# A nanobody against a cyanobacterial DUF952 protein

A tyrosine on one of the target's loops was the landmark of this site, with a short helix nearby and a second loop carrying leucine, tyrosine and aspartate. The target was a DUF952 domain-containing protein from Cyanophyceae, possibly a single domain of it, and the binder was a nanobody. Every structure and every judgement about binding here came from computation, not measurement.

Target sequence: MQIVFHIVARKETENRKSRAYYEPSSLLTEGFIHCSYLHQVCRVANLFYQGQTDLLLMEIDKTKIGCQVIDEDLYDSGETFPHVYGKIPWYAVIAVHEFPTNEDGTFNLPSSVVAK

Starting nanobody: EVQLVESGGGLVQAGGSLRLSCAASGSISRIVIMGWYRQAPGKQRVVVASIVRRGIAIYSNSVKGRFTISRDNAKNTVYLQMNSLKPEDTAVYYCWLRDRNRKYYWGQGTQVTVSS

Predicted complex (target, then binder):
Amino acid sequence: MQIVFHIVARKETENRKSRAYYEPSSLLTEGFIHCSYLHQVCRVANLFYQGQTDLLLMEIDKTKIGCQVIDEDLYDSGETFPHVYGKIPWYAVIAVHEFPTNEDGTFNLPSSVVAK
Amino acid sequence: EVQLVESGGGLVQAGGSLRLSCAASGSISRIVIMGWYRQAPGKQRVVVASIVRRGIAIYSNSVKGRFTISRDNAKNTVYLQMNSLKPEDTAVYYCWLRDRNRKYYWGQGTQVTVSS
């Protein structure tokens, strides 16, 4: 099973029951949905989401996404990230984890992700 | 400094077509994504289409199948072919881009008016 993760504000998941797909506004403005492999999650969160609250971490079966997923480095960060070039069907989402913010504004992986 | 110049707007009857162009000039870093948004009177801006450097395009549902976005990387130019135009497509259309430094630039806009 190939797993990717996506950091999302809770409000972006509120229409899950009424829609077959996760389709954030950022898909159009960024040109893709940004995802991370497990080892990248906290680095991305601490770099781009520091201090933000009420976030969730979507755990996604990469093999069920359906549209093109490309590992690429568009912004010269020195590593590639999986970019999803389309909406993600909700049935590809294995779990949605709480992603709490530490008191200093940083993030650690949730215990629900680390558990076997 | 980067400048974006839109052209190709105008008045057209419903069912007609227009082709918008937007050329970026100046001190341009590598462009990662280009796109179009529109704003109708009294409404919020909405992104209608975007295209990344490798040529993968994303469309809003309201224009999918009617509009085609394309780009010429050598000319730093983005195009929007608008077919089967409807009165609800009436808006000011703005091009935008994001470069490798994650910086956004926006144009001044071109009016598209679709009469019934």

Numbering is sequential along each chain and follows no antibody scheme. At the start, the binder's CDR2 lay against that tyrosine, Y85, and the target's L27 to G31 stretch, while CDR1 and CDR3 met the target's L74, Y75 and D76. In each round a script mutated the binder, and the result was compared with the running best.

## Around the target's E30 and Y85

Round 1 tried I33W in CDR1, and the predicted effect was strongly negative. The isoleucine had packed against the target's E30, but with tryptophan the complex could not be modelled with confidence. The large, rigid indole may not have fitted so close to the target.

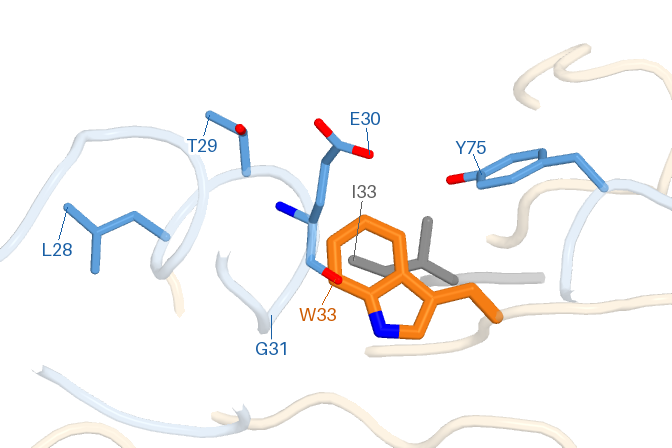
I33W beside target L28, T29, E30, G31 and Y75, with the old side chain gray, the new one orange and target residues blue. Each close-up shows one of several predicted models, with close polar atoms joined by dashes; a bond that most other predictions lack is treated as absent in the text.

I56V, in round 2, had a large negative predicted effect. Valine still rested on the target's Y85, as this CDR2 isoleucine had, while the binder's framework residue V47 lost contact with target T29. Removing one carbon may have loosened the fit, although the contacts hardly explained so large a drop.

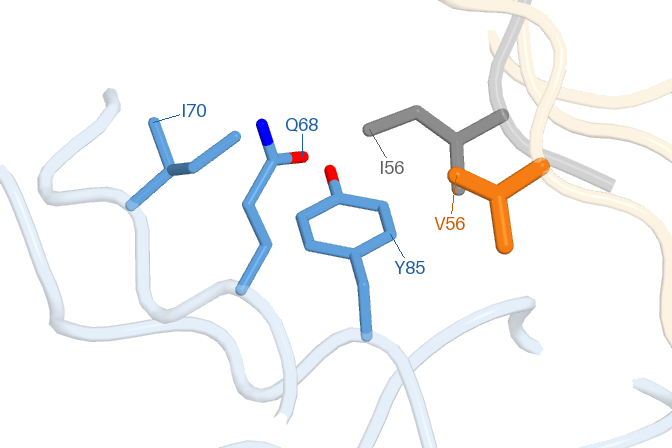
I56V with target Q68, I70 and Y85.

Round 3 paired R54H/Y104R, and the predicted effect was positive. In CDR2, R54 had packed on the target's I70 and formed a salt bridge with its E72. Histidine instead hydrogen-bonded to target E72 and Y85 and lay against the tyrosine, a combination that suits a compact polar ring. In CDR3, Y104 had only grazed target T29, and arginine found no lasting partner. Elsewhere, binder V52 gained contact with target L74, binder R98 formed a salt bridge with target E30, and binder V47 left target T29. The contacts pointed to the histidine, but this round could not separate the mutations. Both were carried forward.

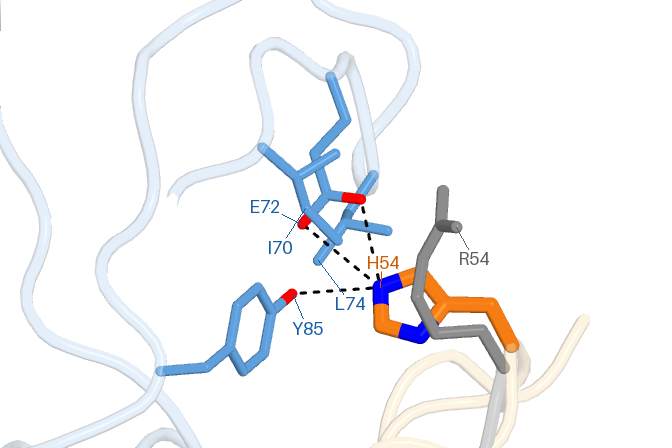
R54H with target I70, E72, L74 and Y85.

## The CDR1 and CDR2 face

For S50Y in round 4, the predicted effect was sharply negative. This CDR2 serine had hydrogen-bonded to the backbone of the target's L28, and tyrosine left no reliable binding arrangement. Although both carry a hydroxyl, tyrosine holds it much farther out, on a ring that probably lacked room.

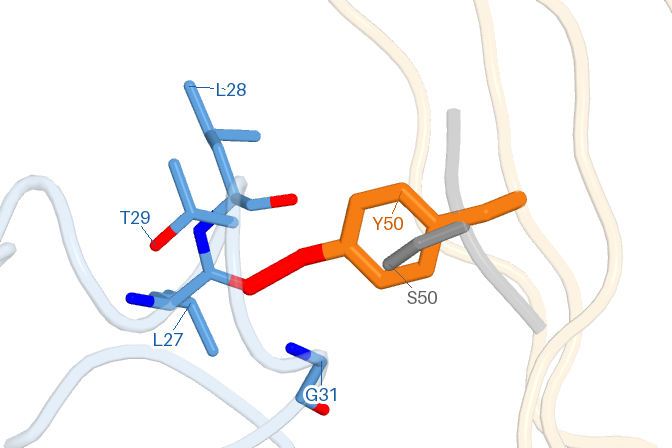
S50Y with target L27, L28, T29 and G31.

Round 5 made V32Y, with a strongly negative predicted effect. The CDR1 valine had nestled against the target's L74 and Y75, whereas the tyrosine variant could not be placed confidently. That hydrophobic patch appeared to suit a short side chain.

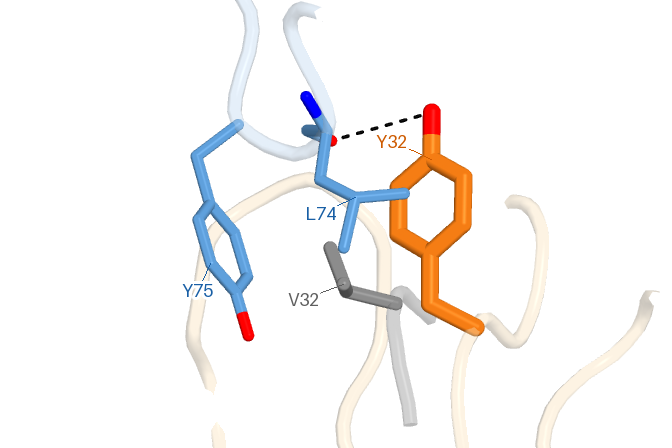
V32Y with target L74 and Y75.

In round 6, I56M/R98F had a large negative predicted effect. The binder's I56 had packed on target Y85, and its R98 had paired with target E30 while leaning on Y75. No trustworthy complex emerged after the change. Phenylalanine cannot form a salt bridge and methionine is more flexible than isoleucine, so either could have contributed.

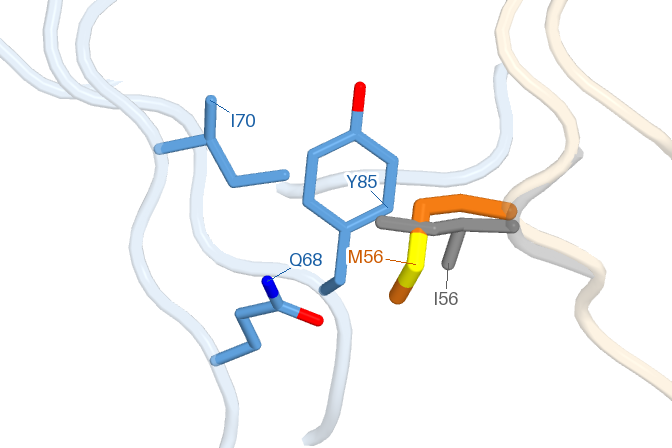
I56M with target Q68, I70 and Y85.

Round 7 brought I58L, whose predicted effect was positive. The CDR2 isoleucine had touched the target's L27, L28, G31 and Y85, and leucine kept these contacts except Y85 in this model. Binder V47 regained target T29, while binder I33 eased away from target E30. Leucine branches one carbon farther from the backbone and may have fitted this nonpolar surface more comfortably, though the contacts alone did not explain the gain. L58 joined the running best.

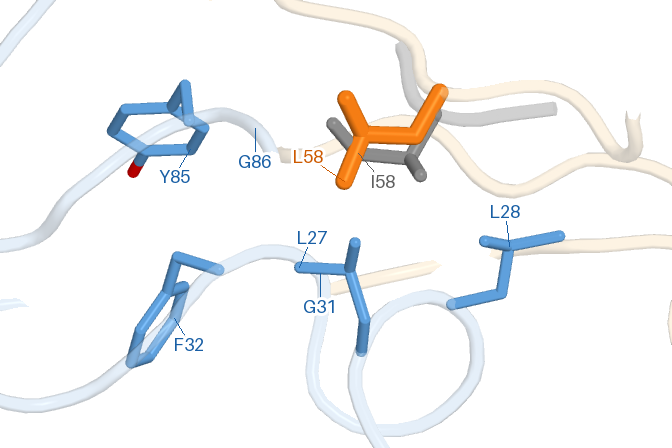
I58L with target L27, L28, G31, F32, Y85 and G86.

## Against the target's L74, Y75 and Y85

The predicted effect of H54T/R102P, in round 8, was heavily negative. The binder's H54 had linked target E72 and Y85, and its R102 had lain along target F48 and Y75. The variant yielded no dependable model of the complex. Threonine lacks histidine's reach and proline constrains the CDR3 backbone, but their effects could not be told apart.

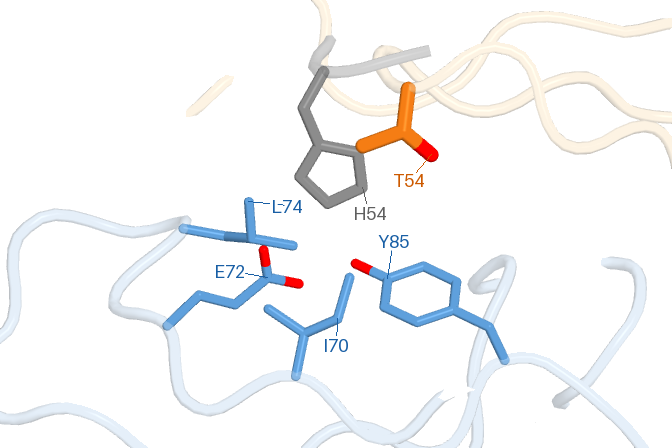
H54T with target I70, E72, L74 and Y85.

Round 9 combined V32L/R102I, and the predicted effect was strongly negative. Leucine kept valine's packing on target L74 and Y75, while isoleucine kept arginine's contact with Y75 but lost F48. CDR2 also shifted: V52 left target L74, H54 traded its hydrogen bond to target Y85 for packing on I70, and R53 formed a salt bridge with target E72. The binder's K64 came near the target's like-charged K87. The new salt bridge evidently did not compensate, and neither mutation could be blamed alone.

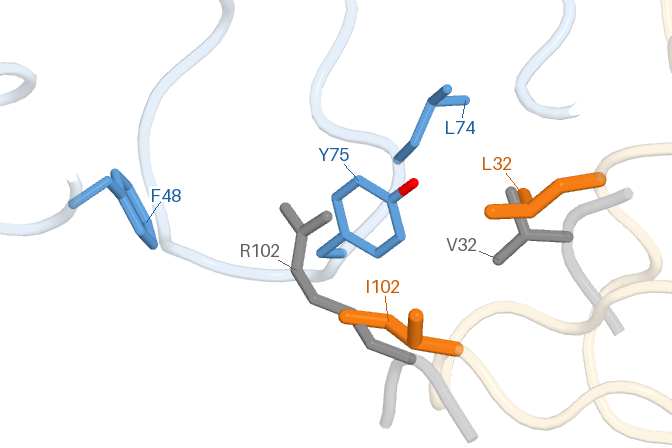
V32L and R102I with target F48, L74 and Y75.

V52Y followed in round 10, with a large negative predicted effect. The CDR2 valine had touched both L74 and Y85 of the target, and with tyrosine the binder's placement became uncertain. An aromatic ring was probably too bulky for the space between them.

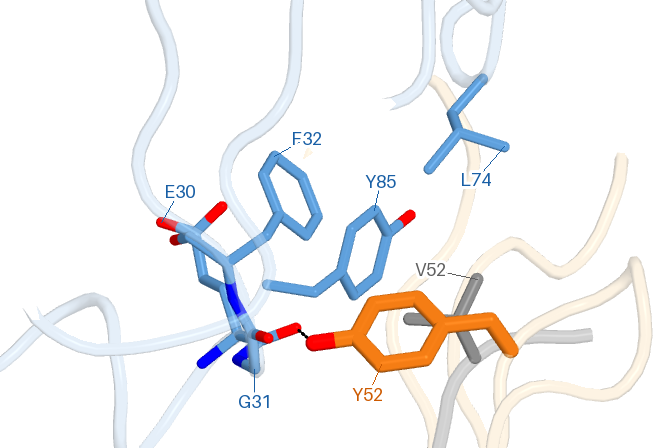
V52Y with target E30, G31, F32, L74 and Y85.

Round 11 tested I33Y/R98T, for which the predicted effect was strongly negative. The binder's I33 had been only brushing the target, whereas tyrosine packed on target E30, G31 and F32 and hydrogen-bonded to the E30 backbone. Binder R104 also reached the backbone of target T29. Threonine, however, gave up R98's salt bridge with target E30 and scarcely met Y75. The lost charge pair or strain from the ring may have outweighed the added contacts.

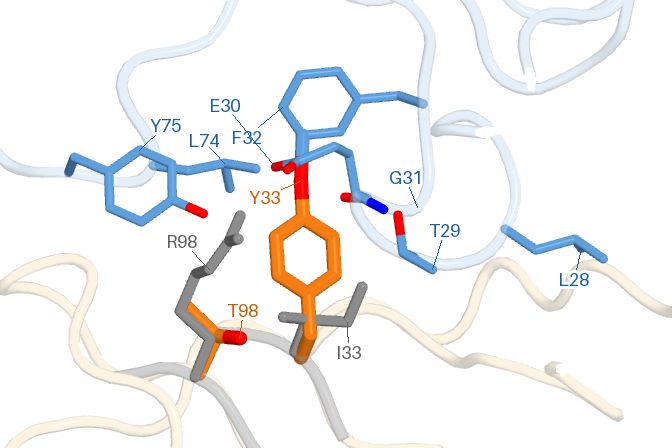
I33Y and R98T with target L28, T29, E30, G31, F32, L74 and Y75.

## The helix and the loops flanking it

Round 12 restored the starting residue with R104Y, and the predicted effect was positive. Arginine had made no stable contact, but tyrosine now packed on the target's T29 and hydrogen-bonded to its backbone, plausibly holding this edge of the interface in place. Binder I33 also settled back on target E30. The reversal suggested that R54H had supplied the gain in round 3. Y104 was carried forward.

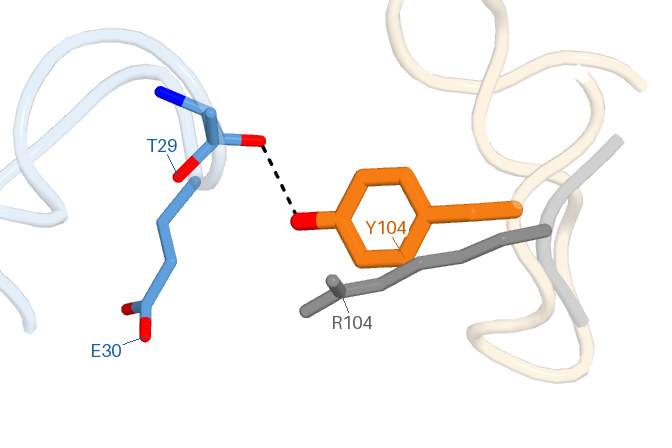
R104Y with target T29 and E30.

With R30Y in round 13, the predicted effect was neutral. The CDR1 arginine had formed a salt bridge with the target's D76 and a hydrogen bond to its L74 backbone, while tyrosine merely skimmed L74. Binder R100, already a partner of target D76, now packed against it and may have offset the loss. The running best kept R30.

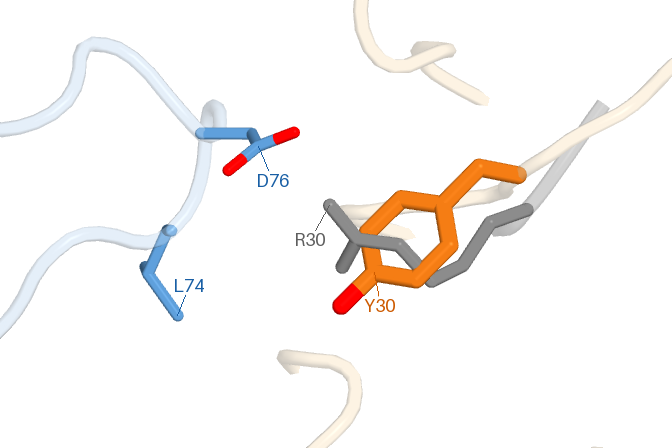
R30Y with target L74 and D76.

Round 14 made I33S/S50V, and the predicted effect was negative. At binder position 33, serine hardly reached target E30, where isoleucine had packed. At position 50, valine packed on target L28 and G31 but lacked the hydroxyl for the backbone hydrogen bond. Binder V52 gained target G31, and binder L58 lost target L28. Either the thinner packing or the missing bond could have been responsible.

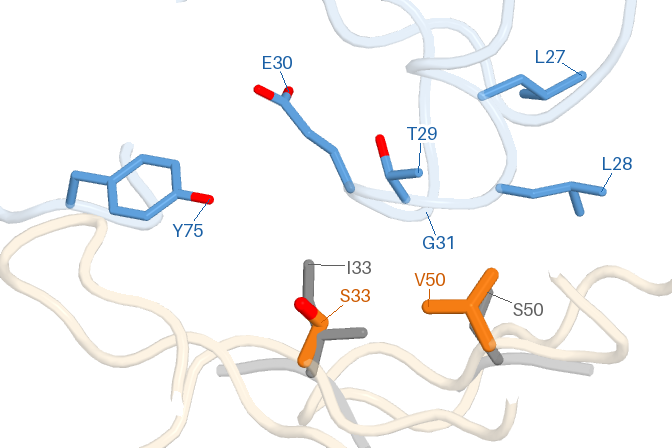
S50V and I33S with target L27, L28, T29, E30, G31 and Y75.

V52N, in round 15, had a large negative predicted effect. Asparagine retained valine's contact with target Y85 but lost L74. The neighbouring binder residue H54 gave up its hydrogen bond to target Y85 and packed on I70 and E72. Together with V52Y, this suggested that the position needed to be both small and nonpolar.

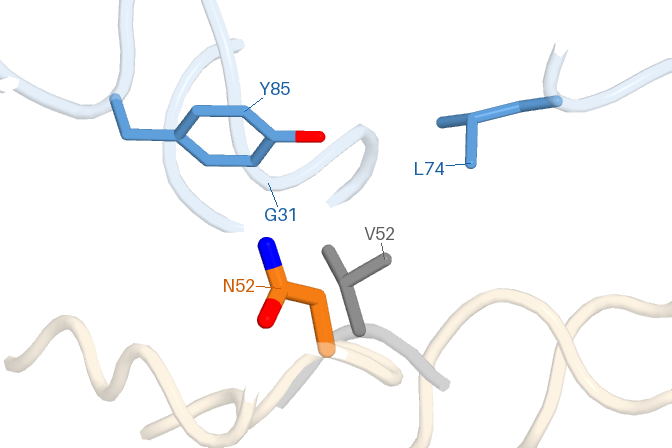
V52N with target G31, L74 and Y85.

Round 16 introduced D99P in CDR3, with a negligible predicted effect. Aspartate and proline alike made only glancing contact with the target's Y75, and binder R100 gained packing on target D76. The position seemed too peripheral to matter much, and the running best was unchanged.

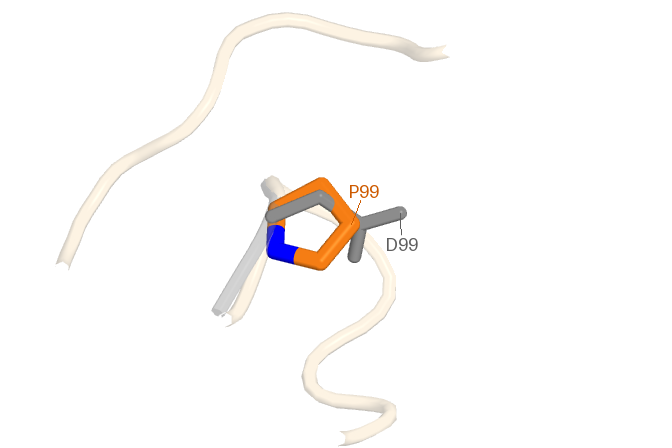
D99P, with no target residue close enough to be drawn.

## The target's L27 to F32 stretch

For I33M/L58I in round 17, the predicted effect was strongly negative. Methionine reached beyond isoleucine's contact with target E30 to G31 and F32. At binder position 58, both residues touched target L27, L28, G31 and Y85, while binder W96 lost target T29. Undoing the favourable I58L probably contributed, but methionine's share was unresolved.

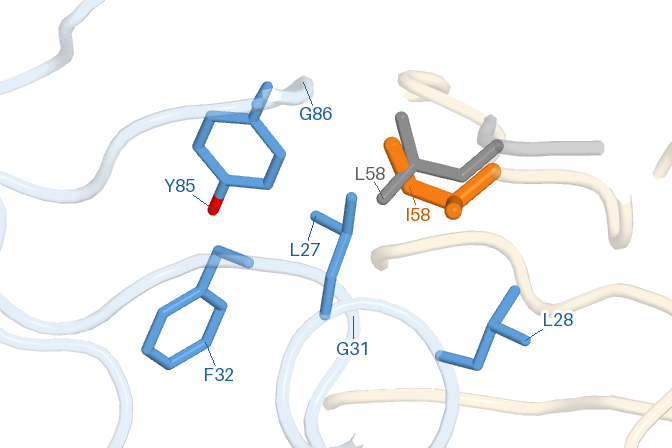
L58I with target L27, L28, G31, F32, Y85 and G86.

Round 18 paired I33L/Y104G, and the predicted effect was about neutral. Leucine preserved isoleucine's packing on target E30, while glycine gave up tyrosine's packing and hydrogen bond at target T29. Binder W96 also left that threonine, but the framework's Y37 came into contact with it, and binder R98 packed on target Y75. These replacements may have compensated, so Y104 looked dispensable in this combination. Neither mutation was kept.

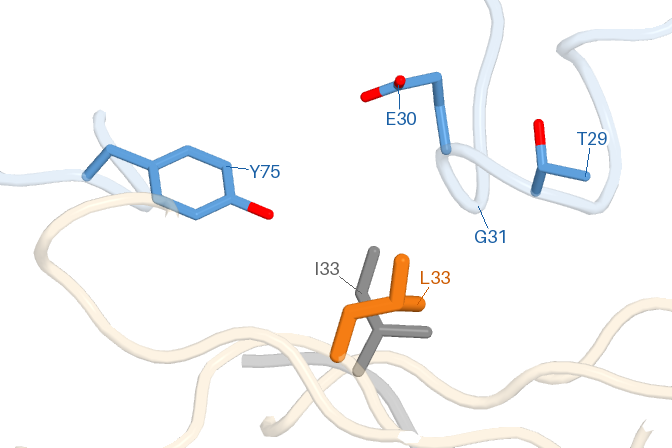
I33L with target T29, E30, G31 and Y75.

In round 19, I33Y/H54I had a large negative predicted effect. The binder's I33 had packed on target E30 and its H54 had bonded to target E72 and Y85, but the variant produced no credible bound arrangement. Isoleucine cannot make those hydrogen bonds, and tyrosine may have crowded the interface, so the cause remained ambiguous.

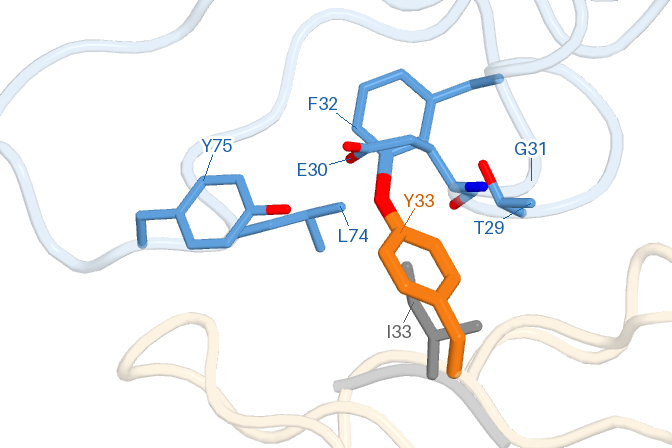
I33Y with target T29, E30, G31, F32, L74 and Y75.

## What the site asks of a binder

The best design overall came from round 12 and differed from the start only by R54H/I58L. Its interface was modelled confidently, and its predicted binding was far better than the starting nanobody's.

Final nanobody: EVQLVESGGGLVQAGGSLRLSCAASGSISRIVIMGWYRQAPGKQRVVVASIVRHGIALYSNSVKGRFTISRDNAKNTVYLQMNSLKPEDTAVYYCWLRDRNRKYYWGQGTQVTVSS

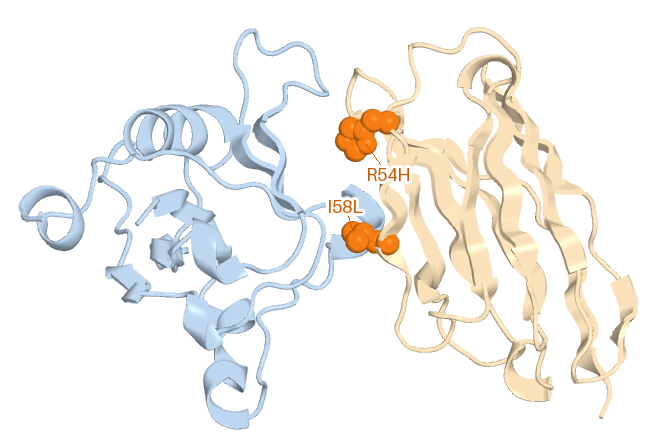
The whole final complex, with the target pale blue, the binder pale orange and side chains that differ from the start as orange spheres.

The predictions favoured a closely fitted CDR2 around the target's Y85. On the binder, that meant histidine at 54 to hydrogen-bond with target E72 and Y85, valine at 52 between target L74 and Y85, and isoleucine at 56 against the tyrosine. Leucine was preferred at 58, over target L27, L28 and G31, and serine at 50 supplied a small hydrogen-bonding partner for the target's L28 backbone.

In CDR1, the models favoured valine at 32 against target L74 and Y75, and a medium aliphatic residue at 33 beside target E30. The edges were more forgiving. Binder V47, W96 and Y104 covered target T29, with tyrosine preferred to arginine at 104. Binder R30 and R100 paired with target D76, although R30 was replaceable, as was the binder's D99. Changes to binder R98 or R102 fared poorly but were never tested alone.

The predictions argued against aromatic bulk at binder positions 32, 33, 50 and 52, a polar residue at 52, and shortening I56. Extra contacts did not reliably help, and the models favoured keeping the compact fit against the target's helix and Y85.